# Shaping a minibinder for a Streptomyces DUF4352 protein

A tryptophan sits on a strand of the target, a DUF4352 domain-containing protein from Streptomyces, among loops rich in glycine and leucine. A 63-residue minibinder is modelled against this patch. All structures and changes in binding described here are computed, and none is measured.

Target sequence: MRTTAAVCGAITLIVLVGCSNTDDGDGPVPAAAAPADASTTPAPDPAPAAKKIGHAHRWEASVDGLTAAGSTTVLSYEQPAKGASSPGDGLGLTDPQWAVVEVKVCNTGPDHISASQSPWTLAFPDDTRAQTTGLNGGDLPKPEFPTLDTPVRAGDCLRGKIPFAVEHGIRPDRIMYTPGESEPVEWTVPAK

Starting binder: MKKVKVKLIALDGSEMEAEIPEQTVKILESNPKLYFQQFGYKMNKVEYDEDGNVYILAFEADR

A model of the two together, with the target as the first chain:
């Protein structure tokens, strides 16, 4: 009998849309931070520093006594994608073009893991996001990163390109990776 | 993300329903050589019925 255990298989999207506080308008304002000590005001947790492109994010998980471990790296960002036609009209984007993120996911754990395009997002300076398209093929640059969950064997890596439809000349400032329920991991997109 | 209900129709006539992002439908409409990886076909065609329901048809390319 096979002893296959899918540890990081079904990464459910966690859309923590930047929900603005929807105050229900009750009068009482929550008490301000206690003034127990004027010099010890709770500082907001700093956002995790974005990584430089090429720097790996290492991760580990333990599920049901099984260990999953690996790394995820953004290798490059290209806008416009060379040789690719327009994503087309009707997207609410001015003069849309393809952008491409190349990524590598490596499995250093004992069991296979799953990888796909779904945890990837582009973030823009105006606080908007571009989601993955769910599409491969055509004249999009190769090699392709899979759109569906794809097994990565123990000791293997999976490398490929993820296309995004973006407005002409409008660059994201970050590439976001949000697998499962974890905190987002970000890579900075260099200015031109 | 706005999703639309679509009917996916394979070459053998089998059907399935899905909700997919409207962005995906519009991109596929403009770029018929792109595909959903699970279908593996070289060409998709987007069509609408009289009620505005969206169909995505998988084709082999004509010669």
């Amino acid at each position: 009998m096979r002893t296959t255990a899918a540890v990081c298989g079904a990464i459910t999207l966690i859309v923590l849309v930047g929900c603005s506080n929807t105050d229900d308008g009750d009068g009482p304002v929550p008490a301000a931070a206690a003034p127990a000590d004027a010099s010890t005001t709770p500082a907001p947790d700093p956002a995790p520093a974005a990584k430089k492109i090429g720097h790996a994010h290492r991760w580990e998980a333990s599920v049901d006594g099984l260990t999953a471990a690996g790394s995820t790296t953004v290798l490059s960002y290209e806008q416009p994608a060379k040789g690719a036609s327009s994503p087309g009209d009707g997207l609410g984007l001015t003069d849309p073009q393809w952008a491409v993120v190349e990524v590598k996911v490596c499995n250093t754990g004992p069991d296979h893991i799953s990888a796909s395009q779904s945890p990837w997002t582009l973030a823009f300076p105006d606080d908007t996001r571009a989601q993955t398209t769910g599409l491969n093929g055509g004249d999009l640059p190769k090699p392709e990163f899979p759109t569906l969950d794809t097994p990565v064997r123990a000791g293997d890596c999976l490398r490929g390109k993820i296309p995004f439809a973006v407005e002409h000349g409008i660059r994201p400032d970050r590439i976001m990776y949000t697998p499962g329920e974890s905190e987002p991991v970000e890579w900075t997109v260099p200015a031109k | 993300m706005k999703k639309v209900k679509v009917k996916l129709i394979a070459l053998d006539g089998s059907e399935m329903e899905a909700e997919i992002p409207e962005q995906t439908v519009k991109i596929l409409e403009s770029n018929p050589k792109l595909y959903f990886q699970q279908f593996g076909y070289k060409m998709n065609k987007v069509e609408y019925d009289e009620d505005g329901n969206v169909y995505i048809l998988a084709f082999e390319a004509d010669r």

That tryptophan is the target's Trp98. The binder's Ile27 and Leu34 rest against it and against the target's Leu135, which also meets binder residues Thr24, Leu28 and Phe36. Each mutant is built from and compared with the reference, the best design so far. Swaps always refer to the binder.

## Helix 1 and the loop after it

Does Lys26→Asp + Lys33→Ile improve the fit to the target? No, predicted binding is far worse. In the reference, Lys26 lies against the target's Leu91, and Lys33 makes a backbone hydrogen bond with the target's Gly138. The mutant cannot be placed reliably, so its contacts are unknown. Aspartate lacks lysine's long hydrocarbon stem and may cover Leu91 poorly, but either swap could be responsible.

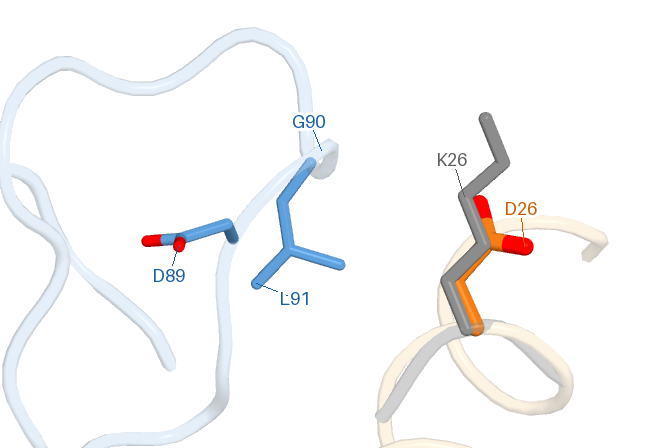
Lys26→Asp beside the target's Asp89, Gly90 and Leu91, with the old side chain gray, the new one orange and target residues blue. Throughout, dashed lines are the polar contacts of just the one model drawn; some don't hold up in repeat predictions, and the text doesn't count them.

Does Thr24→Ile + Leu34→Tyr affect binding? It seems to: modelled binding weakens sharply. Ile24 touches the target's Thr133 and Leu135, but has no hydroxyl to repeat threonine's hydrogen bond to the Thr133 backbone. Tyr34 hydrogen-bonds to the target's Trp98 and Asp139 and keeps Leu140, while giving up leucine's contacts with Leu135 and Gly137.

Nearby, the binder's Lys33 gains a salt bridge to Asp139, but its Ile27 leaves Trp98 and Thr133. The new polar contacts apparently do not repay what is lost at the center.

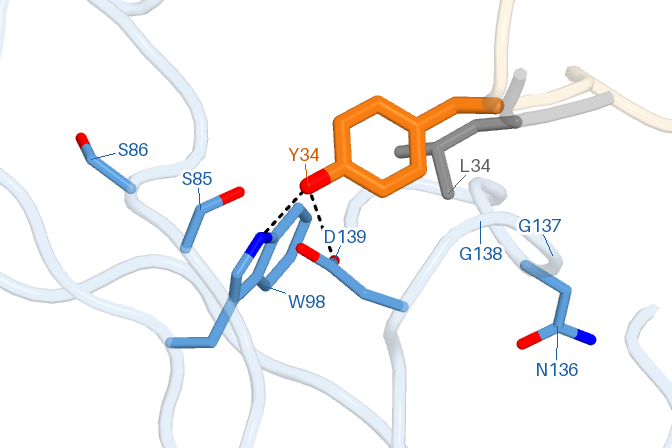
Leu34→Tyr among target residues including Trp98, Gly138 and Asp139.

Suppose Lys26→Arg + Leu34→Phe were introduced: what would happen? Binding is predicted to weaken greatly. The model finds no dependable placement, although both swaps look conservative. Arginine keeps the positive charge, and phenylalanine is still hydrophobic. A rigid ring may not suit leucine's space between the target's Trp98, Leu135, Gly137 and Leu140, though Arg26 is not cleared.

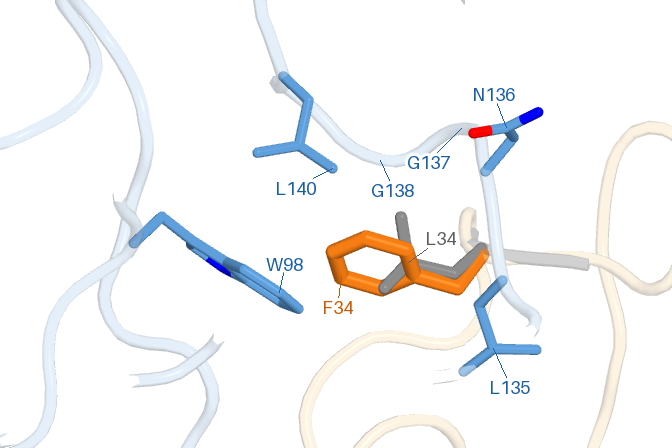
Leu34→Phe with the target's Trp98, Leu135, Gly137 and Leu140.

Might Ser30→Phe + Leu34→Ser bind more poorly? Yes, much poorer binding is expected. Ser30 only grazes the target's Pro87, Gly88 and Asp89, and the mutant's position is too uncertain to show what a ring does there. A small, polar serine at 34 would plausibly leave the hydrophobic patch at Trp98 uncovered.

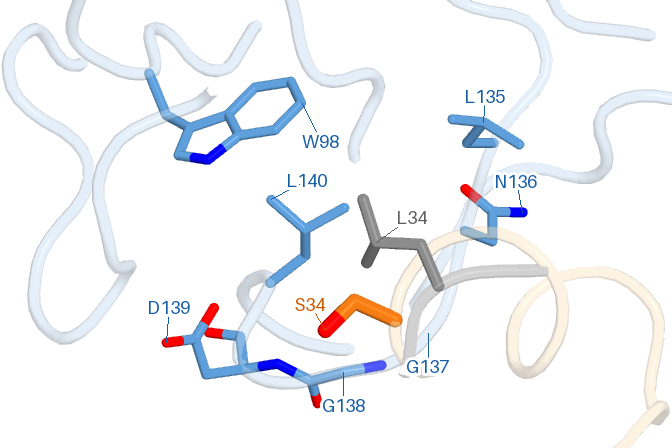
Leu34→Ser, laid onto the reference pose, near the target's Trp98, Leu135 and Leu140.

What is the impact of Thr24→Asp + Lys33→Arg? Computed binding strength falls steeply. No trustworthy arrangement emerges. Thr24 donates a hydrogen bond to the target's Thr133 backbone, most likely through its hydroxyl, which a charged aspartate could not imitate. Arginine could in principle keep the backbone bond at 33, making position 24 the likelier suspect.

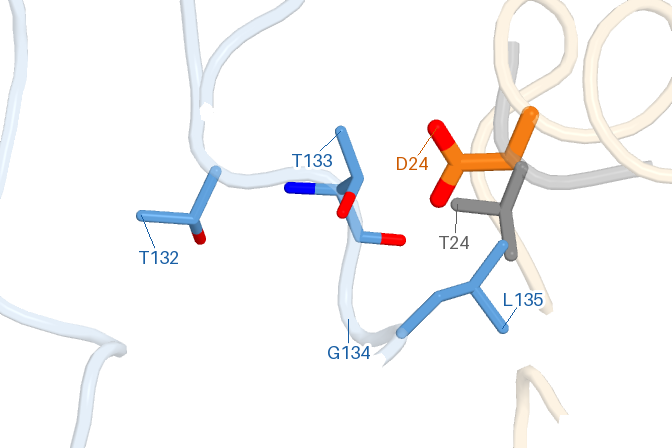
Thr24→Asp, laid onto the reference pose, beside the target's Thr133, Gly134 and Leu135.

Does Leu28→Phe + Leu34→Ile improve complementarity? No, predicted binding worsens greatly. Both original leucines touch the target's Leu135, and without them the binder's placement becomes uncertain. Phenylalanine adds bulk, while isoleucine moves the branch point next to the backbone. This surface seems to demand shape as well as hydrophobicity.

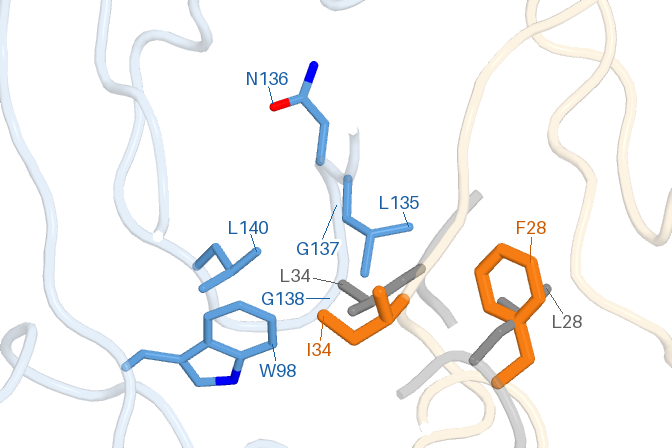
Leu28→Phe + Leu34→Ile around the target's Trp98, Leu135 and Leu140.

## Helix 1 and strand 3

Does Ser30→Gln + Gln37→Glu change how the binder binds? It seems to: predicted binding improves, and this mutant becomes the reference. The longer Gln30 reaches the target's Gly88 and Asp89 and hydrogen-bonds to the Asp89 backbone. Glu37 trades glutamine's hydrogen bond to the target's Thr147 backbone for packing against Leu148.

The binder's Ile27 also picks up Pro87, while its Asn31 loses a bond to the Ser86 backbone. Either swap could account for the gain.

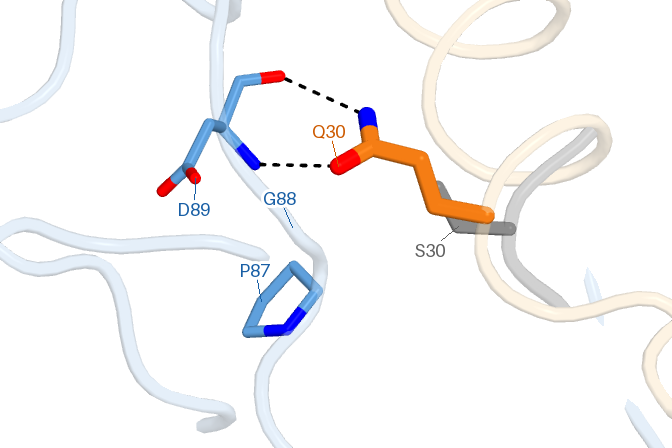
Ser30→Gln by the target's Pro87, Gly88 and Asp89, with the old binder laid onto the new pose.

What would happen with Ile27→Leu + Leu28→Tyr? Modelled binding would be far weaker. The binder shifts on the target. Leu27 keeps the target's Pro87, Leu91, Trp98 and Thr133, but exchanges Leu135 for Ala165, while Tyr28 stays on Leu135. Altered branching or the larger ring may push the helix out of its seat, and new contacts elsewhere do not compensate.

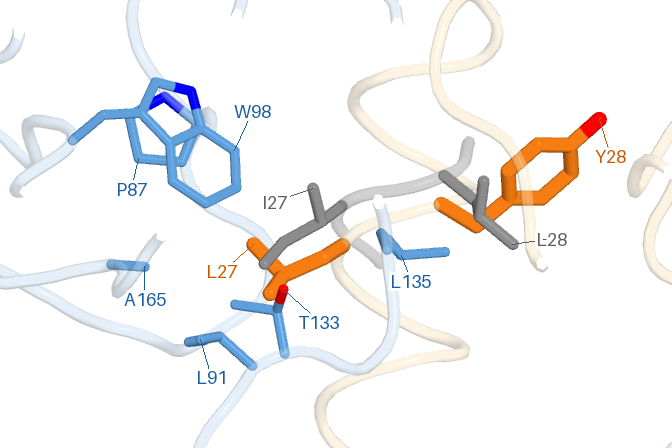
Ile27→Leu + Leu28→Tyr with the target's Leu91, Trp98, Leu135 and Ala165.

Might Tyr35→Gln + Glu37→Ile be expected to bind less well? Yes, poorer binding is predicted. Gln35 retains the backbone hydrogen bond with the target's Asn136. It loses tyrosine's packing on Asn136 and Gly137 and its hydrogen bond to Glu144, and the binder's Leu34 also slips off Gly137. Ile37 still meets the target's Leu148, so the missing ring is the more probable cause.

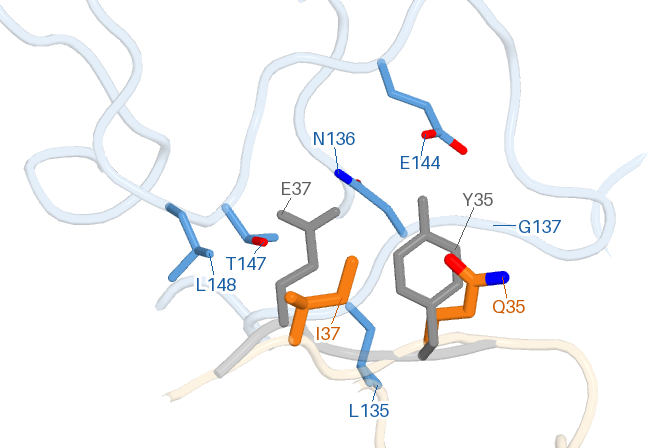
Tyr35→Gln + Glu37→Ile near the target's Asn136, Gly137, Glu144 and Leu148.

How does Ala10→Leu + Gln38→Trp affect binding strength? Predicted strength is about the same, and the reference stays. Neither position touches the target consistently, before or after. The binder moves, and its Tyr35 loses the bond to the target's Glu144, with little apparent cost. Extra hydrophobic bulk seems to offer nothing without a steady partner.

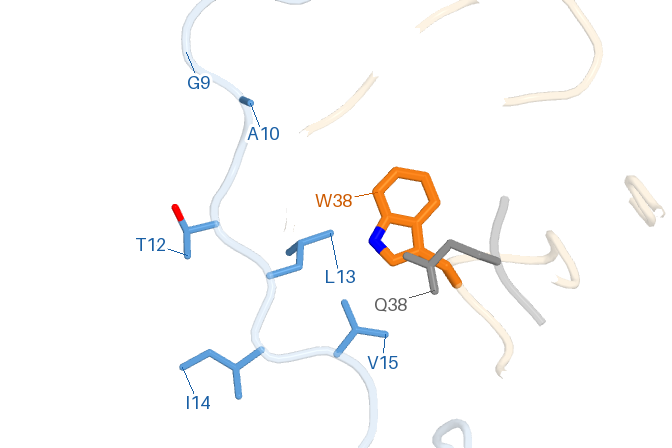
Gln38→Trp with the target's Gly9, Ala10, Thr12, Leu13, Ile14 and Val15.

Does Gln30→Ser + Glu37→Val improve the fit? Yes, computed binding improves, making this the new reference. Restoring Ser30 gives up the hydrogen bond to the target's Asp89. The binder's Asn31 regains its bond to Ser86, and its Ile27 leaves Pro87. Val37 sits against the target's Leu148.

This mutant differs from the starting binder only by Gln37→Val, so that swap accounts for the gain over the start. Valine favors strands and offers Leu148 a compact nonpolar partner, which may explain its advantage.

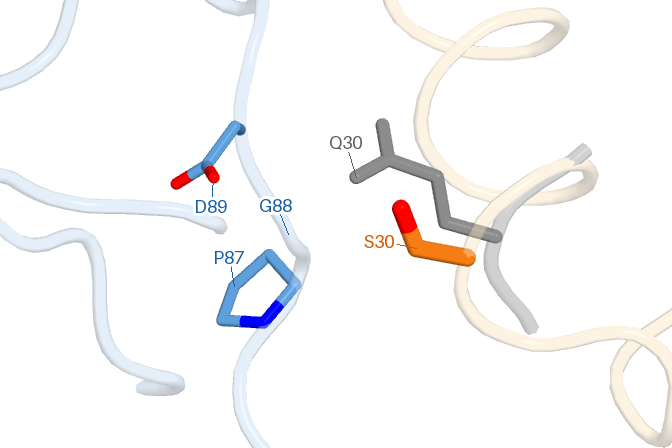
Gln30→Ser beside the target's Pro87, Gly88 and Asp89.

Does Ile27→Phe + Val37→Tyr have any effect? It appears to: predicted binding drops a long way. The model no longer settles on a convincing complex. Ile27 nestles among the target's Leu91, Trp98, Thr133 and Leu135, where a ring may be too large. Tyrosine could also fit poorly at Leu148, and the two effects cannot be separated.

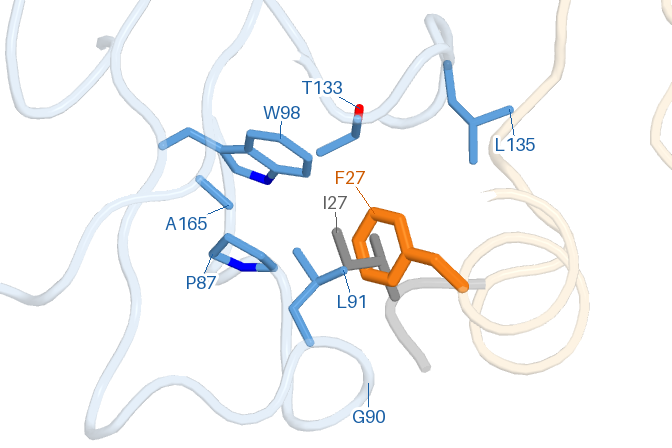
Ile27→Phe among the target's Leu91, Trp98, Thr133 and Leu135.

Suppose the binder carried Gln23→Ile + Val37→Glu: how would it fare? Binding is expected to weaken. Gln23 only brushes the target, whereas Ile23 packs against its Leu91. Glu37 still touches Leu148, so the contacts alone do not explain the decline. A charged side chain may suit that leucine less than valine does, consistent with the previous use of Glu37, but Ile23 may contribute.

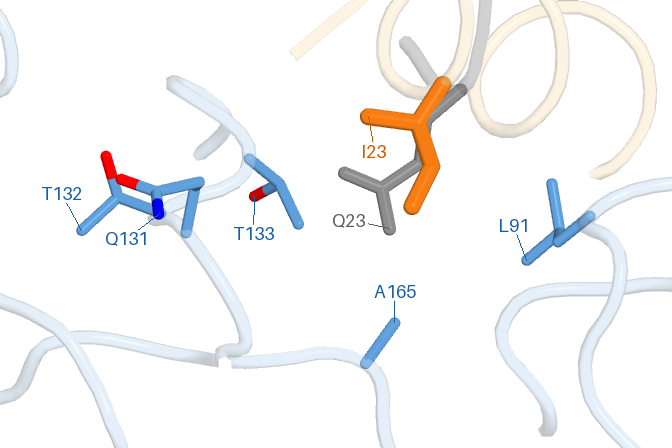
Gln23→Ile near the target's Leu91, Gln131, Thr132, Thr133 and Ala165.

## The surface around the target's Leu135

Might Phe36→Tyr + Gln38→Met bind more poorly? No, predicted binding is similar, and the reference is kept. Tyr36 lies on the target's Leu135 as phenylalanine does, so the added hydroxyl seems tolerated. Met38 finds no lasting partner. The binder's Ile27 gains a contact with the target's Pro87, without clear benefit.

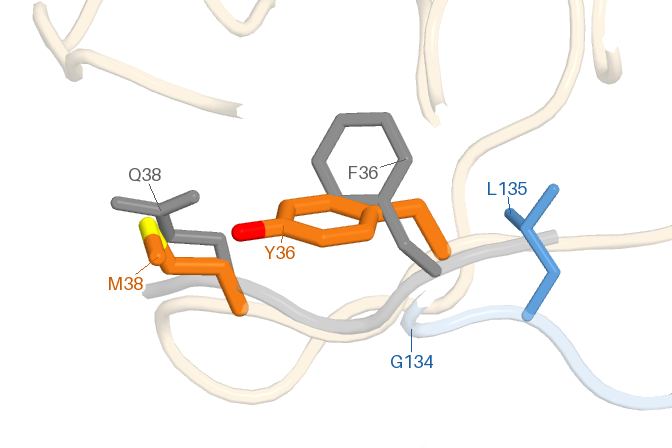
Phe36→Tyr + Gln38→Met with the target's Gly134 and Leu135.

What does Thr24→His + Leu34→Thr do to binding strength? Computed strength decreases greatly. The binder's position is again unresolved. Histidine may be too bulky to repeat threonine's bond to the target's Thr133. Threonine at 34 is shorter and more polar than leucine, and probably cannot span the target's Trp98, Leu135 and Leu140.

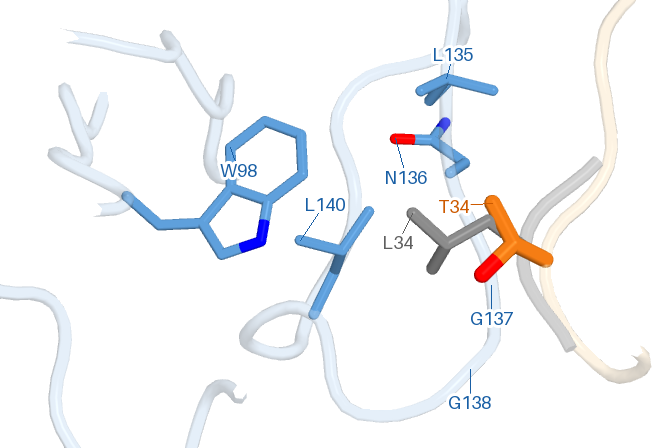
Leu34→Thr with the target's Trp98, Leu135, Gly137 and Leu140.

Does Gln23→Arg + Thr24→Val make a better match? No, modelled binding is much worse. Arg23 gains a hydrogen bond to the target's Thr132 backbone. Val24 resembles threonine in shape but lacks the hydroxyl, so it loses the Thr133 bond and only skims Thr133 and Leu135. The binder's Met1 and Lys26 also leave the target's Gln131 and Leu91. This suggests that Thr24 helps seat the helix, though Arg23 could share the blame.

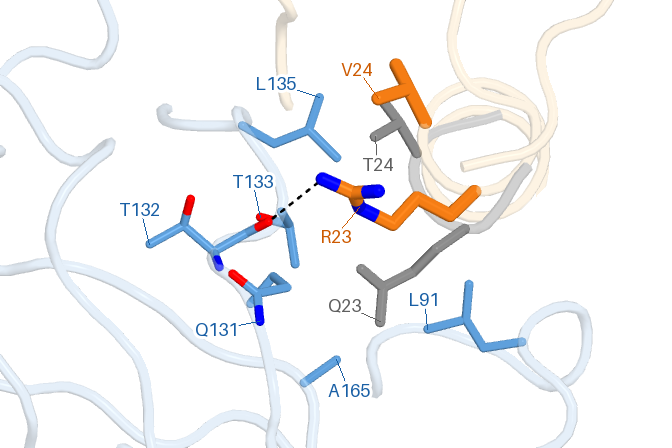
Gln23→Arg + Thr24→Val near the target's Leu91, Thr132, Thr133 and Leu135.

## What this target wants from a binder

The best design is the starting binder with Gln37→Val. It is predicted to bind far better than the start, and its interface is modelled with confidence.

Final binder: MKKVKVKLIALDGSEMEAEIPEQTVKILESNPKLYFVQFGYKMNKVEYDEDGNVYILAFEADR

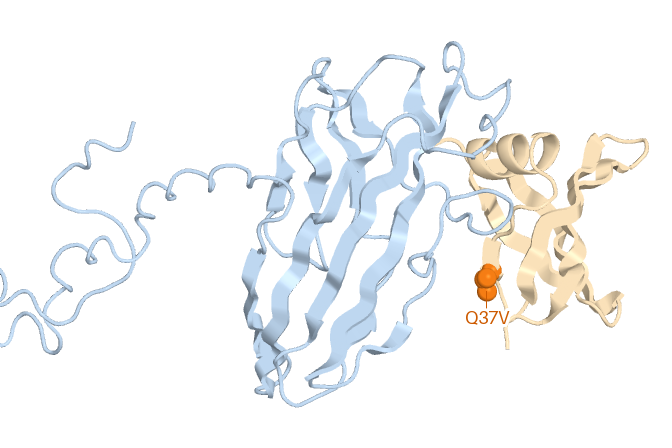
The final complex, with the target pale blue, the binder pale orange and the changed side chain, Val37, as orange spheres.

The predictions favor a closely fitted aliphatic center, with the binder's Ile27 and Leu34 against the target's Trp98 and Leu135, and Leu28 beside them. They also favor Thr24, a small hydrogen-bond donor for the target's Thr133 backbone. Every mutant altering one of these positions fares far worse, although each carries a second swap.

Around that center, they favor keeping Lys26 on the target's Leu91, Tyr35 over its Asn136 and Gly137, and phenylalanine or tyrosine at binder position 36. The binder's Asn31, Lys33 and Tyr35 supply hydrogen bonds to the backbone of the target's loops. The clearest predicted gain comes from a small hydrophobic valine at 37, facing the target's Leu148.

The models argue against rings at binder positions 27, 28 and 34, polar side chains at 34, and trading central packing for peripheral hydrogen bonds. Added bulk at binder positions 10 and 38 brings no predicted benefit.